# Refining a minibinder against a pyridoxamine 5'-phosphate oxidase family protein

The starting design is a helical minibinder of 70 residues. It rests its first and third helices on the target, a pyridoxamine 5'-phosphate oxidase family protein from Actinomycetes, at a site made mostly of strands.

Target: MDDVELTHRECVRLLRSPERGRRGIVAIDGLTPALRICLLLDAGDVLIPTGPDSGLVRVAALRPVSLEFTDQDKDGRLRWTVRGIGLARPMTGLDVPRPVPRSTVLAAMPDAFRNGVRVVVARYRGNRSVIPAPRDGSEPRG

Starting binder: SKTVKEIDKQQEREFESKVAKKYFKFLKEGKSFEEFKKYVEKLAKKYEKKNPEILELAEDYINIGKREFN

Computed backbone of the complex, before any changes:
Amino acid sequence: MDDVELTHRECVRLLRSPERGRRGIVAIDGLTPALRICLLLDAGDVLIPTGPDSGLVRVAALRPVSLEFTDQDKDGRLRWTVRGIGLARPMTGLDVPRPVPRSTVLAAMPDAFRNGVRVVVARYRGNRSVIPAPRDGSEPRG
Amino acid sequence: SKTVKEIDKQQEREFESKVAKKYFKFLKEGKSFEEFKKYVEKLAKKYEKKNPEILELAEDYINIGKREFN
């Protein structure tokens, strides 16, 4: 099994998208890990939207957080995995990027980031799969 | 009966929990980055002989402090 380790910067680059929205597994100490919609910020921090009166904000404050993002091909094979660690705090109005990123997820949740948690990420680590060599004589010329 | 790996993870969680509490407290109190860094470094010394991974975690949380404190 051939994997390439990724640096923090490479992980942030893999997480970027024009829509900035990704689904990730969020593990807050003391809670069951859950799949949540995450808005990726330029520095690699993450905003996690909550409902209007969220126990998550109260529970997440003062707690370590880990994040896991994956990408898979159509066959379910992992192309890459990115894991992050950080600290959660309640988000403020200053945390919301301006203009708000366009996303089909955000369009379905018109007040998604009025209440939420910012995960201030200390470090991402990750790996990606090496592209397999051709097997049956379909080699590059050489 | 816990394994060494399970004990190391428990120590890491304890370290992280203590750092997280001070991070939030120091932000609210307007403490400086240097005060936060000194706290994290002092706390890490209590754990580093038992769990060398604590040194890496300490660096990670100090880097958060560089971004979050003035």
């Amino acid at each position: 099994m051939d994997d390439v380790e990724l640096t923090h910067r490479e992980c942030v680059r893999l997480l970027r998208s024009p829509e900035r929205g990704r689904r990730g597994i969020v593990a807050i100490d003391g809670l069951t890990p859950a799949l949540r919609i995450c808005l990726l910020l330029d520095a690699g921090d993450v905003l996690i939207p909550t409902g209007p009166d969220s126990g998550l904000v109260r529970v997440a404050a003062l707690r370590p957080v880990s994040l896991e993002f994956t990408d898979q091909d159509k066959d379910g094979r992992l192309r890459w995995t990115v894991r992050g660690i950080g600290l959660a705090r309640p988000m403020t109005g200053l945390d919301v990027p301006r203009p708000v990123p366009r996303s089909t997820v955000l369009a379905a949740m018109p007040d998604a980031f009025r209440n939420g948690v910012r995960v201030v990420v200390a470090r991402y680590r990750g790996n990606r799969s090496v592209i397999p060599a051709p097997r049956d004589g379909s080699e590059p010329r050489g | 009966s816990k394994t060494v790996k399970e004990i190391d993870k428990q120590q890491e969680r304890e370290f992280e929990s203590k750092v997280a509490k001070k991070y939030f407290k120091f932000l609210k109190e307007g403490k400086s980055f240097e005060e936060f860094k000194k706290y994290v470094e002092k706390l890490a010394k209590k754990y580093e002989k038992k769990n060398p991974e604590i040194l890496e975690l300490a660096e990670d949380y100090i880097n958060i402090g560089k971004r979050e404190f003035n």

The binder's Tyr23, Tyr61 and Ile64 gather around target Leu87, while Glu16, Ala20 and Phe24 lie along the target stretch from Leu62 to Pro64. Salt bridges join binder Arg13, Asp60, Arg67 and Glu68 to target Asp29, Arg123, Asp45 and Arg89, respectively.

All structures and changes in binding here are computed, not measured. Each step mutates the baseline, meaning the best binder so far, and its mutations carry forward only if it comes out ahead.

## Step 1: E68A

What happens when Glu68 in helix 3 shrinks to alanine?

Result: E68A comes out far behind in the prediction. Glu68 forms a salt bridge with target Arg89 and rests against Val120, whereas the mutant cannot be placed reliably. Alanine probably lacks the charge and reach this site needs.

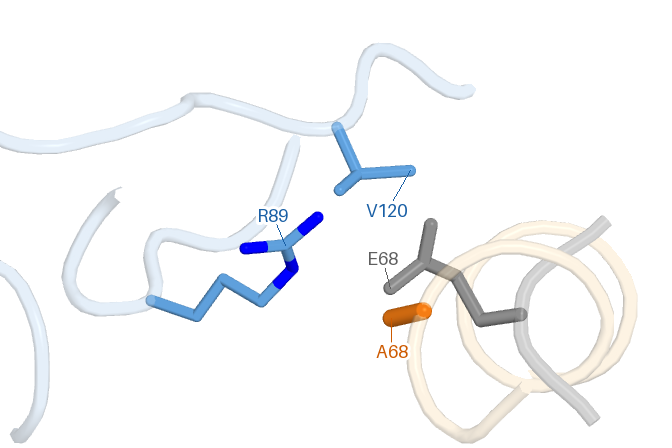
E68A near target Arg89 and Val120, with the old side chain gray, the new one orange and target residues blue. These views use one predicted model apiece and draw its polar contacts as dashes; the text goes by what most predictions agree on, which may be fewer bonds.

## Step 2: A20I, I64L and E68M

How do isoleucine at 20, leucine at 64 and methionine at 68 fare together?

Result: The combination finishes about level with the baseline, but sits differently. Position 20 leaves target Arg63 for Gly21, Arg22 and Ile37. Position 64 leaves the target's Leu87 patch for Arg23, Leu35 and Ile37. Position 68 trades its bridge to target Arg89 for packing against Arg36 and Ile37 and a backbone hydrogen bond with Gly51. The tie therefore says little about the original site.

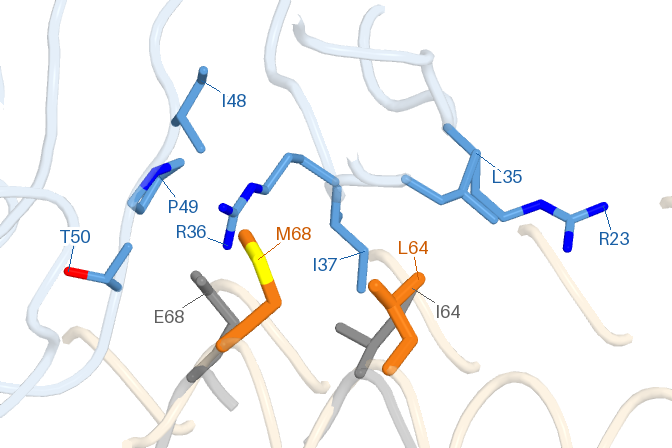
I64L and E68M near target Arg23, Leu35, Arg36 and Ile37, with the old binder overlaid on the new pose.

## Step 3: Y61M

What if methionine replaces Tyr61 in helix 3?

Result: The prediction puts Y61M far behind. Tyr61 lies against target Leu87, and with methionine no dependable arrangement emerges. A flexible chain may be a poor substitute for a broad, rigid ring.

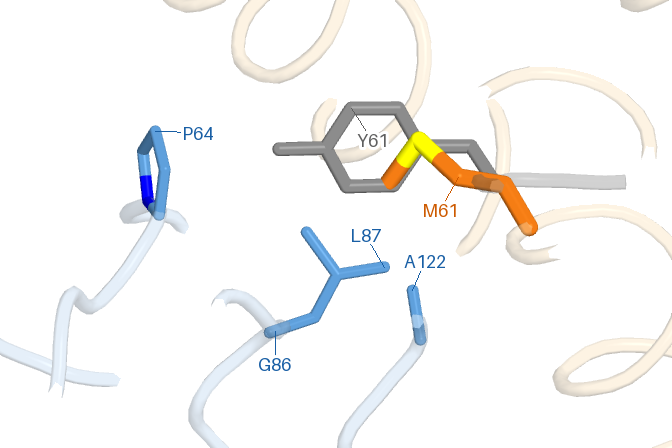
Y61M beside target Pro64, Gly86, Leu87 and Ala122.

## Step 4: R67Q

How does glutamine compare with Arg67 in helix 3?

Result: R67Q comes out behind, and its placement is uncertain. Arg67 pairs with target Asp45 and hydrogen bonds to the backbone of Val121. Glutamine can donate hydrogen bonds too, so the missing charge or shorter reach is the likelier cause.

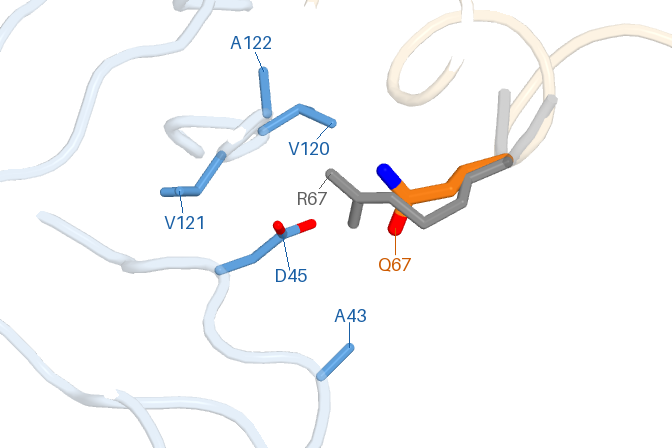
R67Q overlaid on the earlier pose, near target Asp45 and Val121.

## Step 5: Y61I

What does isoleucine do at position 61?

Result: Y61I lands far behind in the prediction. The ring that meets target Leu87 is gone, and the binder has no clear seat. Hydrophobicity alone seems insufficient here.

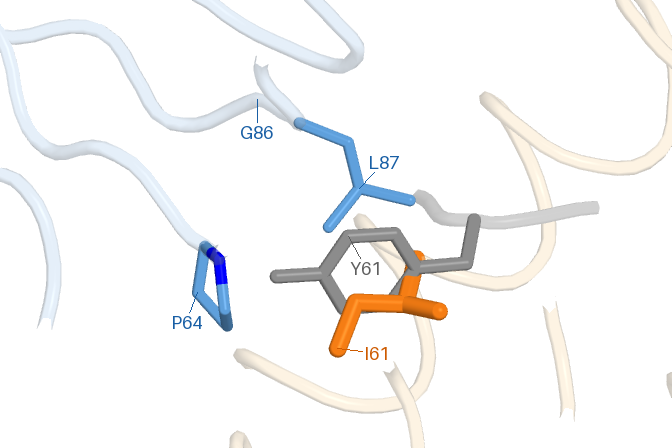
Y61I beside target Pro64, Gly86 and Leu87.

## Step 6: E56K, N63D and R67L

What follows from rearranging these charges along helix 3?

Result: Together they come out behind, with no trustworthy pose. Beforehand, Glu56 only grazes target Arg123, Asn63 has no lasting partner, and Arg67 bridges to target Asp45. Losing that bridge would fit step 4, although the effects cannot be separated.

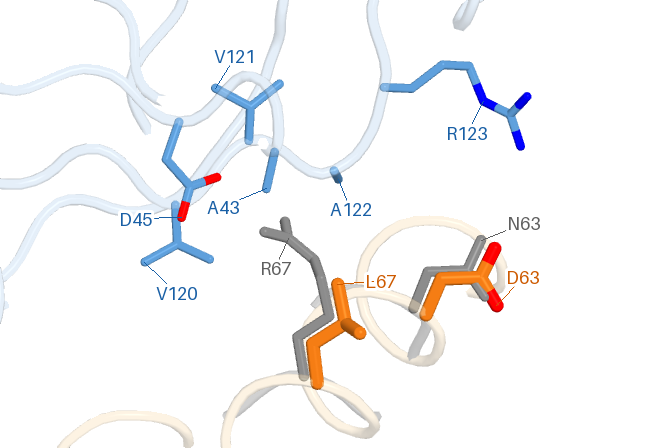
R67L and N63D overlaid on the earlier pose, near target Asp45, Val121 and Arg123.

## Step 7: E16S

What happens when Glu16 in helix 1 becomes serine?

Result: E16S comes out far ahead in the prediction and becomes the baseline. Serine keeps the contact with target Pro64, and binder Val19 now reaches target Leu87. A small, neutral residue may let the helix settle more comfortably against the nonpolar proline.

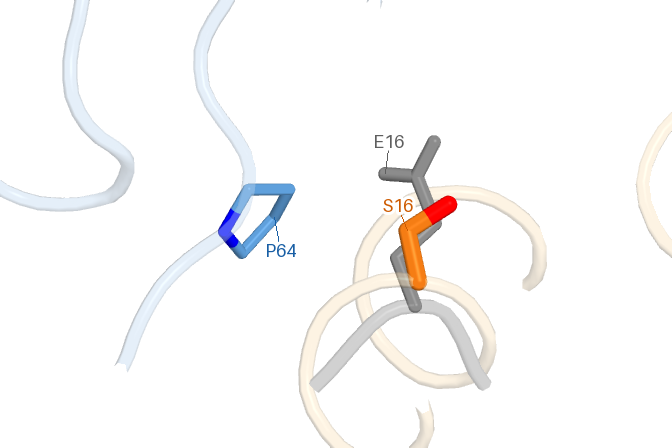
E16S next to target Pro64.

## Step 8: Y23F

What is the effect of removing the hydroxyl from Tyr23 in helix 1?

Result: Y23F falls far behind the baseline. Tyrosine touches target Leu87 and Arg89, while phenylalanine keeps only Leu87, and binder Val19 loses its own contact with that leucine. The hydroxyl may help position the helix, though no specific hydrogen bond is evident.

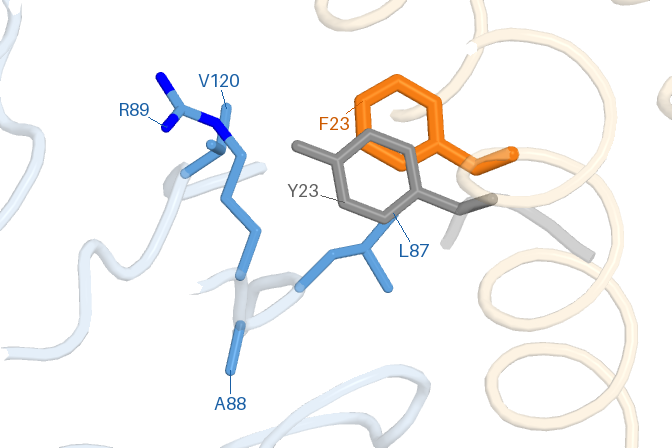
Y23F among target Leu87, Ala88, Arg89 and Val120.

## Step 9: K2L, D8R and F24Y

How does the binder fare with leucine at loop position 2, plus arginine at 8 and tyrosine at 24 in helix 1?

Result: This set comes out ahead in the prediction, and all three mutations join the baseline. Positions 2 and 8 have no stable target contact before or after. Tyr24 meets target Ala61 and Pro90 just as Phe24 does, and binder Glu53 loses a salt bridge to target Arg123. These contacts do not explain the gain, and no single mutation can take the credit.

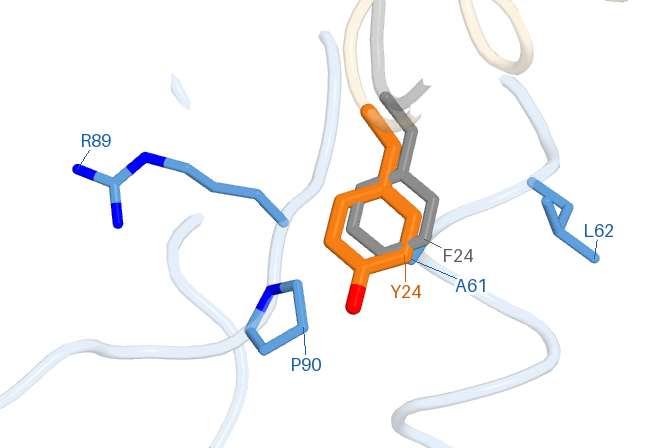
F24Y near target Ala61, Leu62, Arg89 and Pro90.

## Step 10: A20L

What if Ala20 in helix 1 grows into leucine?

Result: A20L ends up far behind, without a convincing fit to the target. Alanine nestles against target Arg63 and Pro64, probably with little room to spare. That agrees with step 2, where the design carrying Ile20 sits elsewhere.

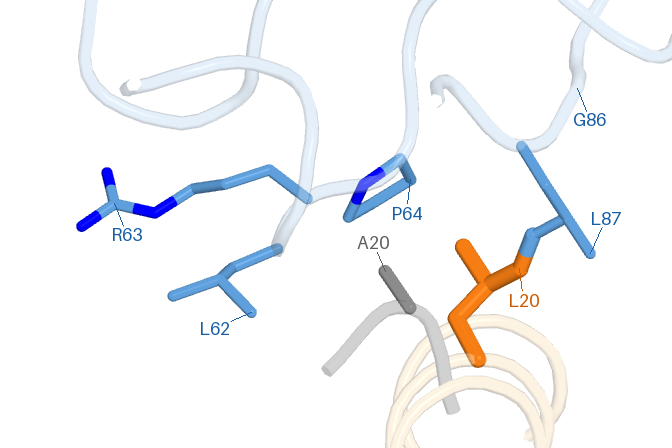
A20L beside target Leu62, Arg63, Pro64 and Leu87.

## Step 11: D60Q, I64F and E68I

What comes of placing glutamine, phenylalanine and isoleucine along helix 3?

Result: The prediction leaves this combination far behind, its position unresolved. It removes the charges that pair with target Arg123 and Arg89, and puts a ring where Ile64 fits among target Leu87, Val120, Val121 and Ala122. Lost attraction, crowding or both could be responsible.

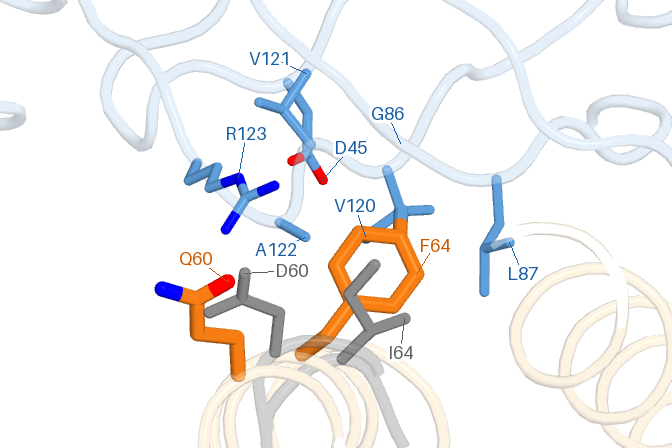
I64F and D60Q near target Leu87, Val120, Ala122 and Arg123.

## Step 12: S16M, D60W and E68W

How do methionine at 16 and tryptophans at 60 and 68 perform?

Result: They come out far behind and yield no reliable complex. Bulkier groups replace the serine at target Pro64 and the acids facing target Arg123 and Arg89. Any of these changes could contribute.

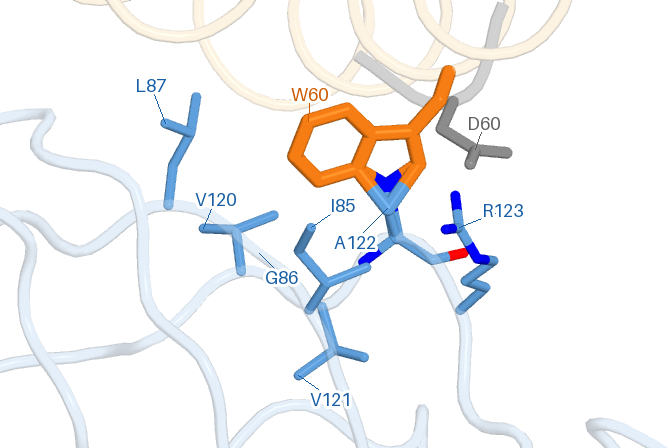
D60W near target Ile85, Leu87, Ala122 and Arg123.

## Step 13: Y61A

What happens when Tyr61 is trimmed to alanine?

Result: Y61A is behind in the prediction. Alanine no longer reaches target Leu87, and binder Ile64 loses touch with target Val121. The ring seems to supply packing that a methyl group cannot.

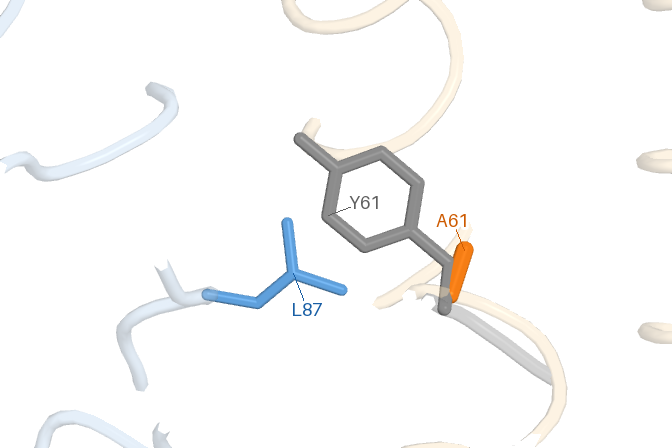
Y61A next to target Leu87.

## Step 14: S16P, I64Y and E68N

What do proline at 16, tyrosine at 64 and asparagine at 68 do together?

Result: The trio finishes far behind, with no settled placement. Proline may distort helix 1 beside target Pro64, tyrosine may crowd the target's Leu87 patch, and neutral asparagine cannot form the salt bridge to target Arg89. Their separate shares are unknown.

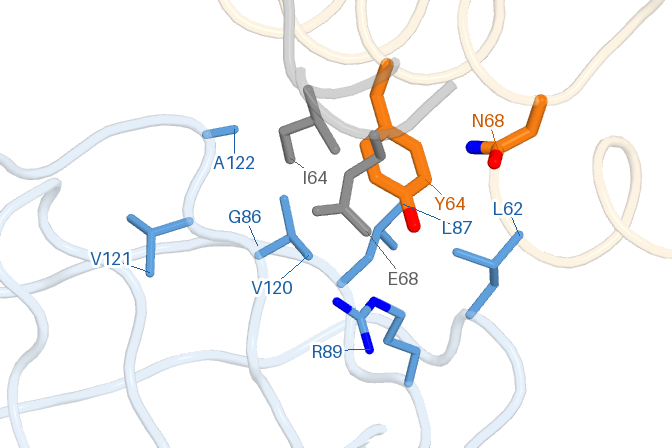
I64Y and E68N near target Leu87, Arg89, Val120 and Ala122.

## Step 15: R13A

How does alanine compare with Arg13 in helix 1?

Result: R13A comes out about even, so the baseline stays. In this baseline Arg13 only brushes target Asp29, and alanine makes no persistent contact. The interaction appears to contribute little.

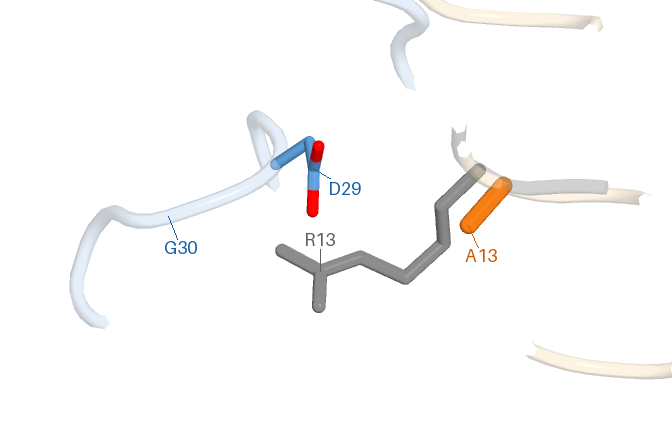
R13A near target Asp29 and Gly30.

## Step 16: I64V

What if Ile64 is shortened to valine?

Result: I64V moves ahead in the prediction and becomes the baseline. Valine keeps target Leu87, Val120 and Ala122 but lets go of Val121. Elsewhere, binder Glu56 loses its packing and salt bridge with target Arg123, while binder Arg67 is no longer close to the positive target Arg118. An easier fit or reduced repulsion may outweigh the lost contacts.

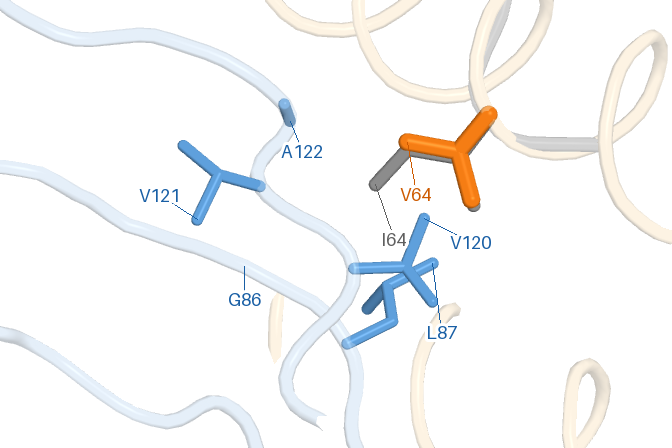
I64V among target Leu87, Val120, Val121 and Ala122.

## Step 17: R13K

What changes when lysine replaces Arg13?

Result: The prediction rates R13K roughly level, and arginine stays. The salt bridge to target Asp29, present in this baseline, disappears, while binder Leu57 gains contact with target Arg123. As with alanine, position 13 seems tolerant.

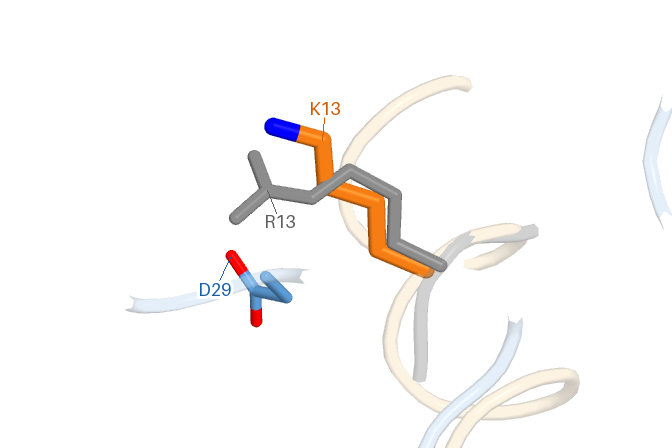
R13K next to target Asp29.

## Step 18: Y61G

How does glycine fare at position 61?

Result: Y61G comes out behind. The packing against target Leu87 and Ala122 vanishes. Binder Arg13, Val19 and Glu53 also lose target Asp29, Leu87 and Arg125, respectively, although binder Glu56 regains Arg123. Removing the ring, and perhaps loosening the helix, appears to shift the wider interface.

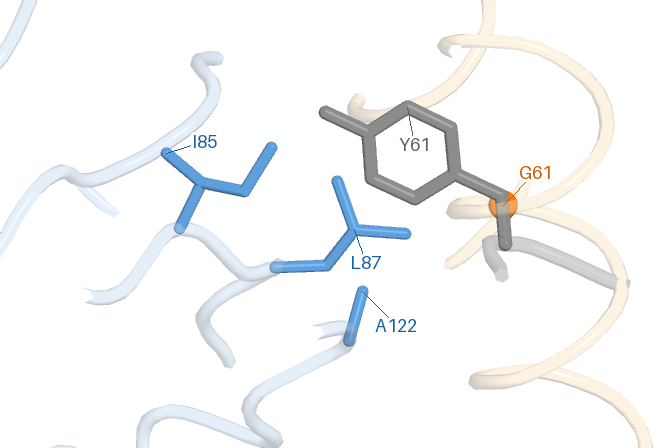
Y61G near target Ile85, Leu87 and Ala122.

## The final design: K2L, D8R, E16S, F24Y and I64V

The best design is the baseline from step 16. It comes out far ahead of the start in the prediction, with a confidently modelled interface.

Final binder: SLTVKEIRKQQEREFSSKVAKKYYKFLKEGKSFEEFKKYVEKLAKKYEKKNPEILELAEDYINVGKREFN

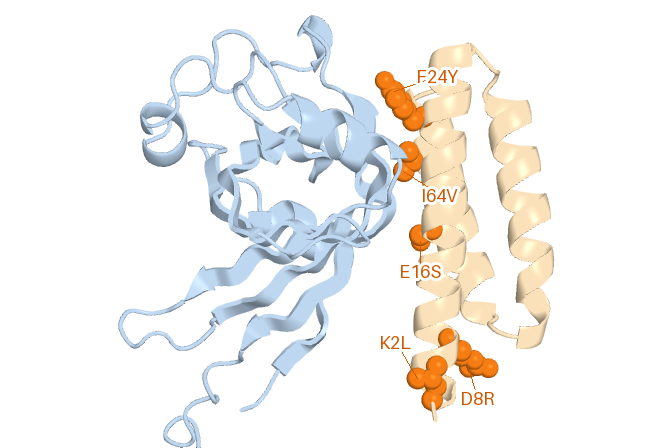
The whole final complex, with the target pale blue, the binder pale orange and side chains that differ from the start as orange spheres.

## What this target wants

The predictions favor a close-fitting cluster around target Leu87, built from binder Val19, Tyr23, Tyr61 and Val64. Tyrosine beats every alternative tried at 23 and 61, and compact valine beats isoleucine at 64. Facing target Arg63 and Pro64, the preference is for small residues, with serine at 16 and alanine at 20. An aromatic residue at 24 covers target Pro90, though tyrosine's own benefit there is untested.

Around this core, the predictions favor binder Arg67 opposite target Asp45 and binder Glu68 opposite target Arg89. An acid at 60 plausibly suits target Arg123, but it is only changed alongside other mutations. Position 13 accepts alanine or lysine.

At this site, the predictions argue against enlarging position 20, removing the hydroxyl at 23 or the ring at 61, and neutralizing 67 or 68. They also disfavor the combinations that bring large aromatic residues to 60, 64 or 68.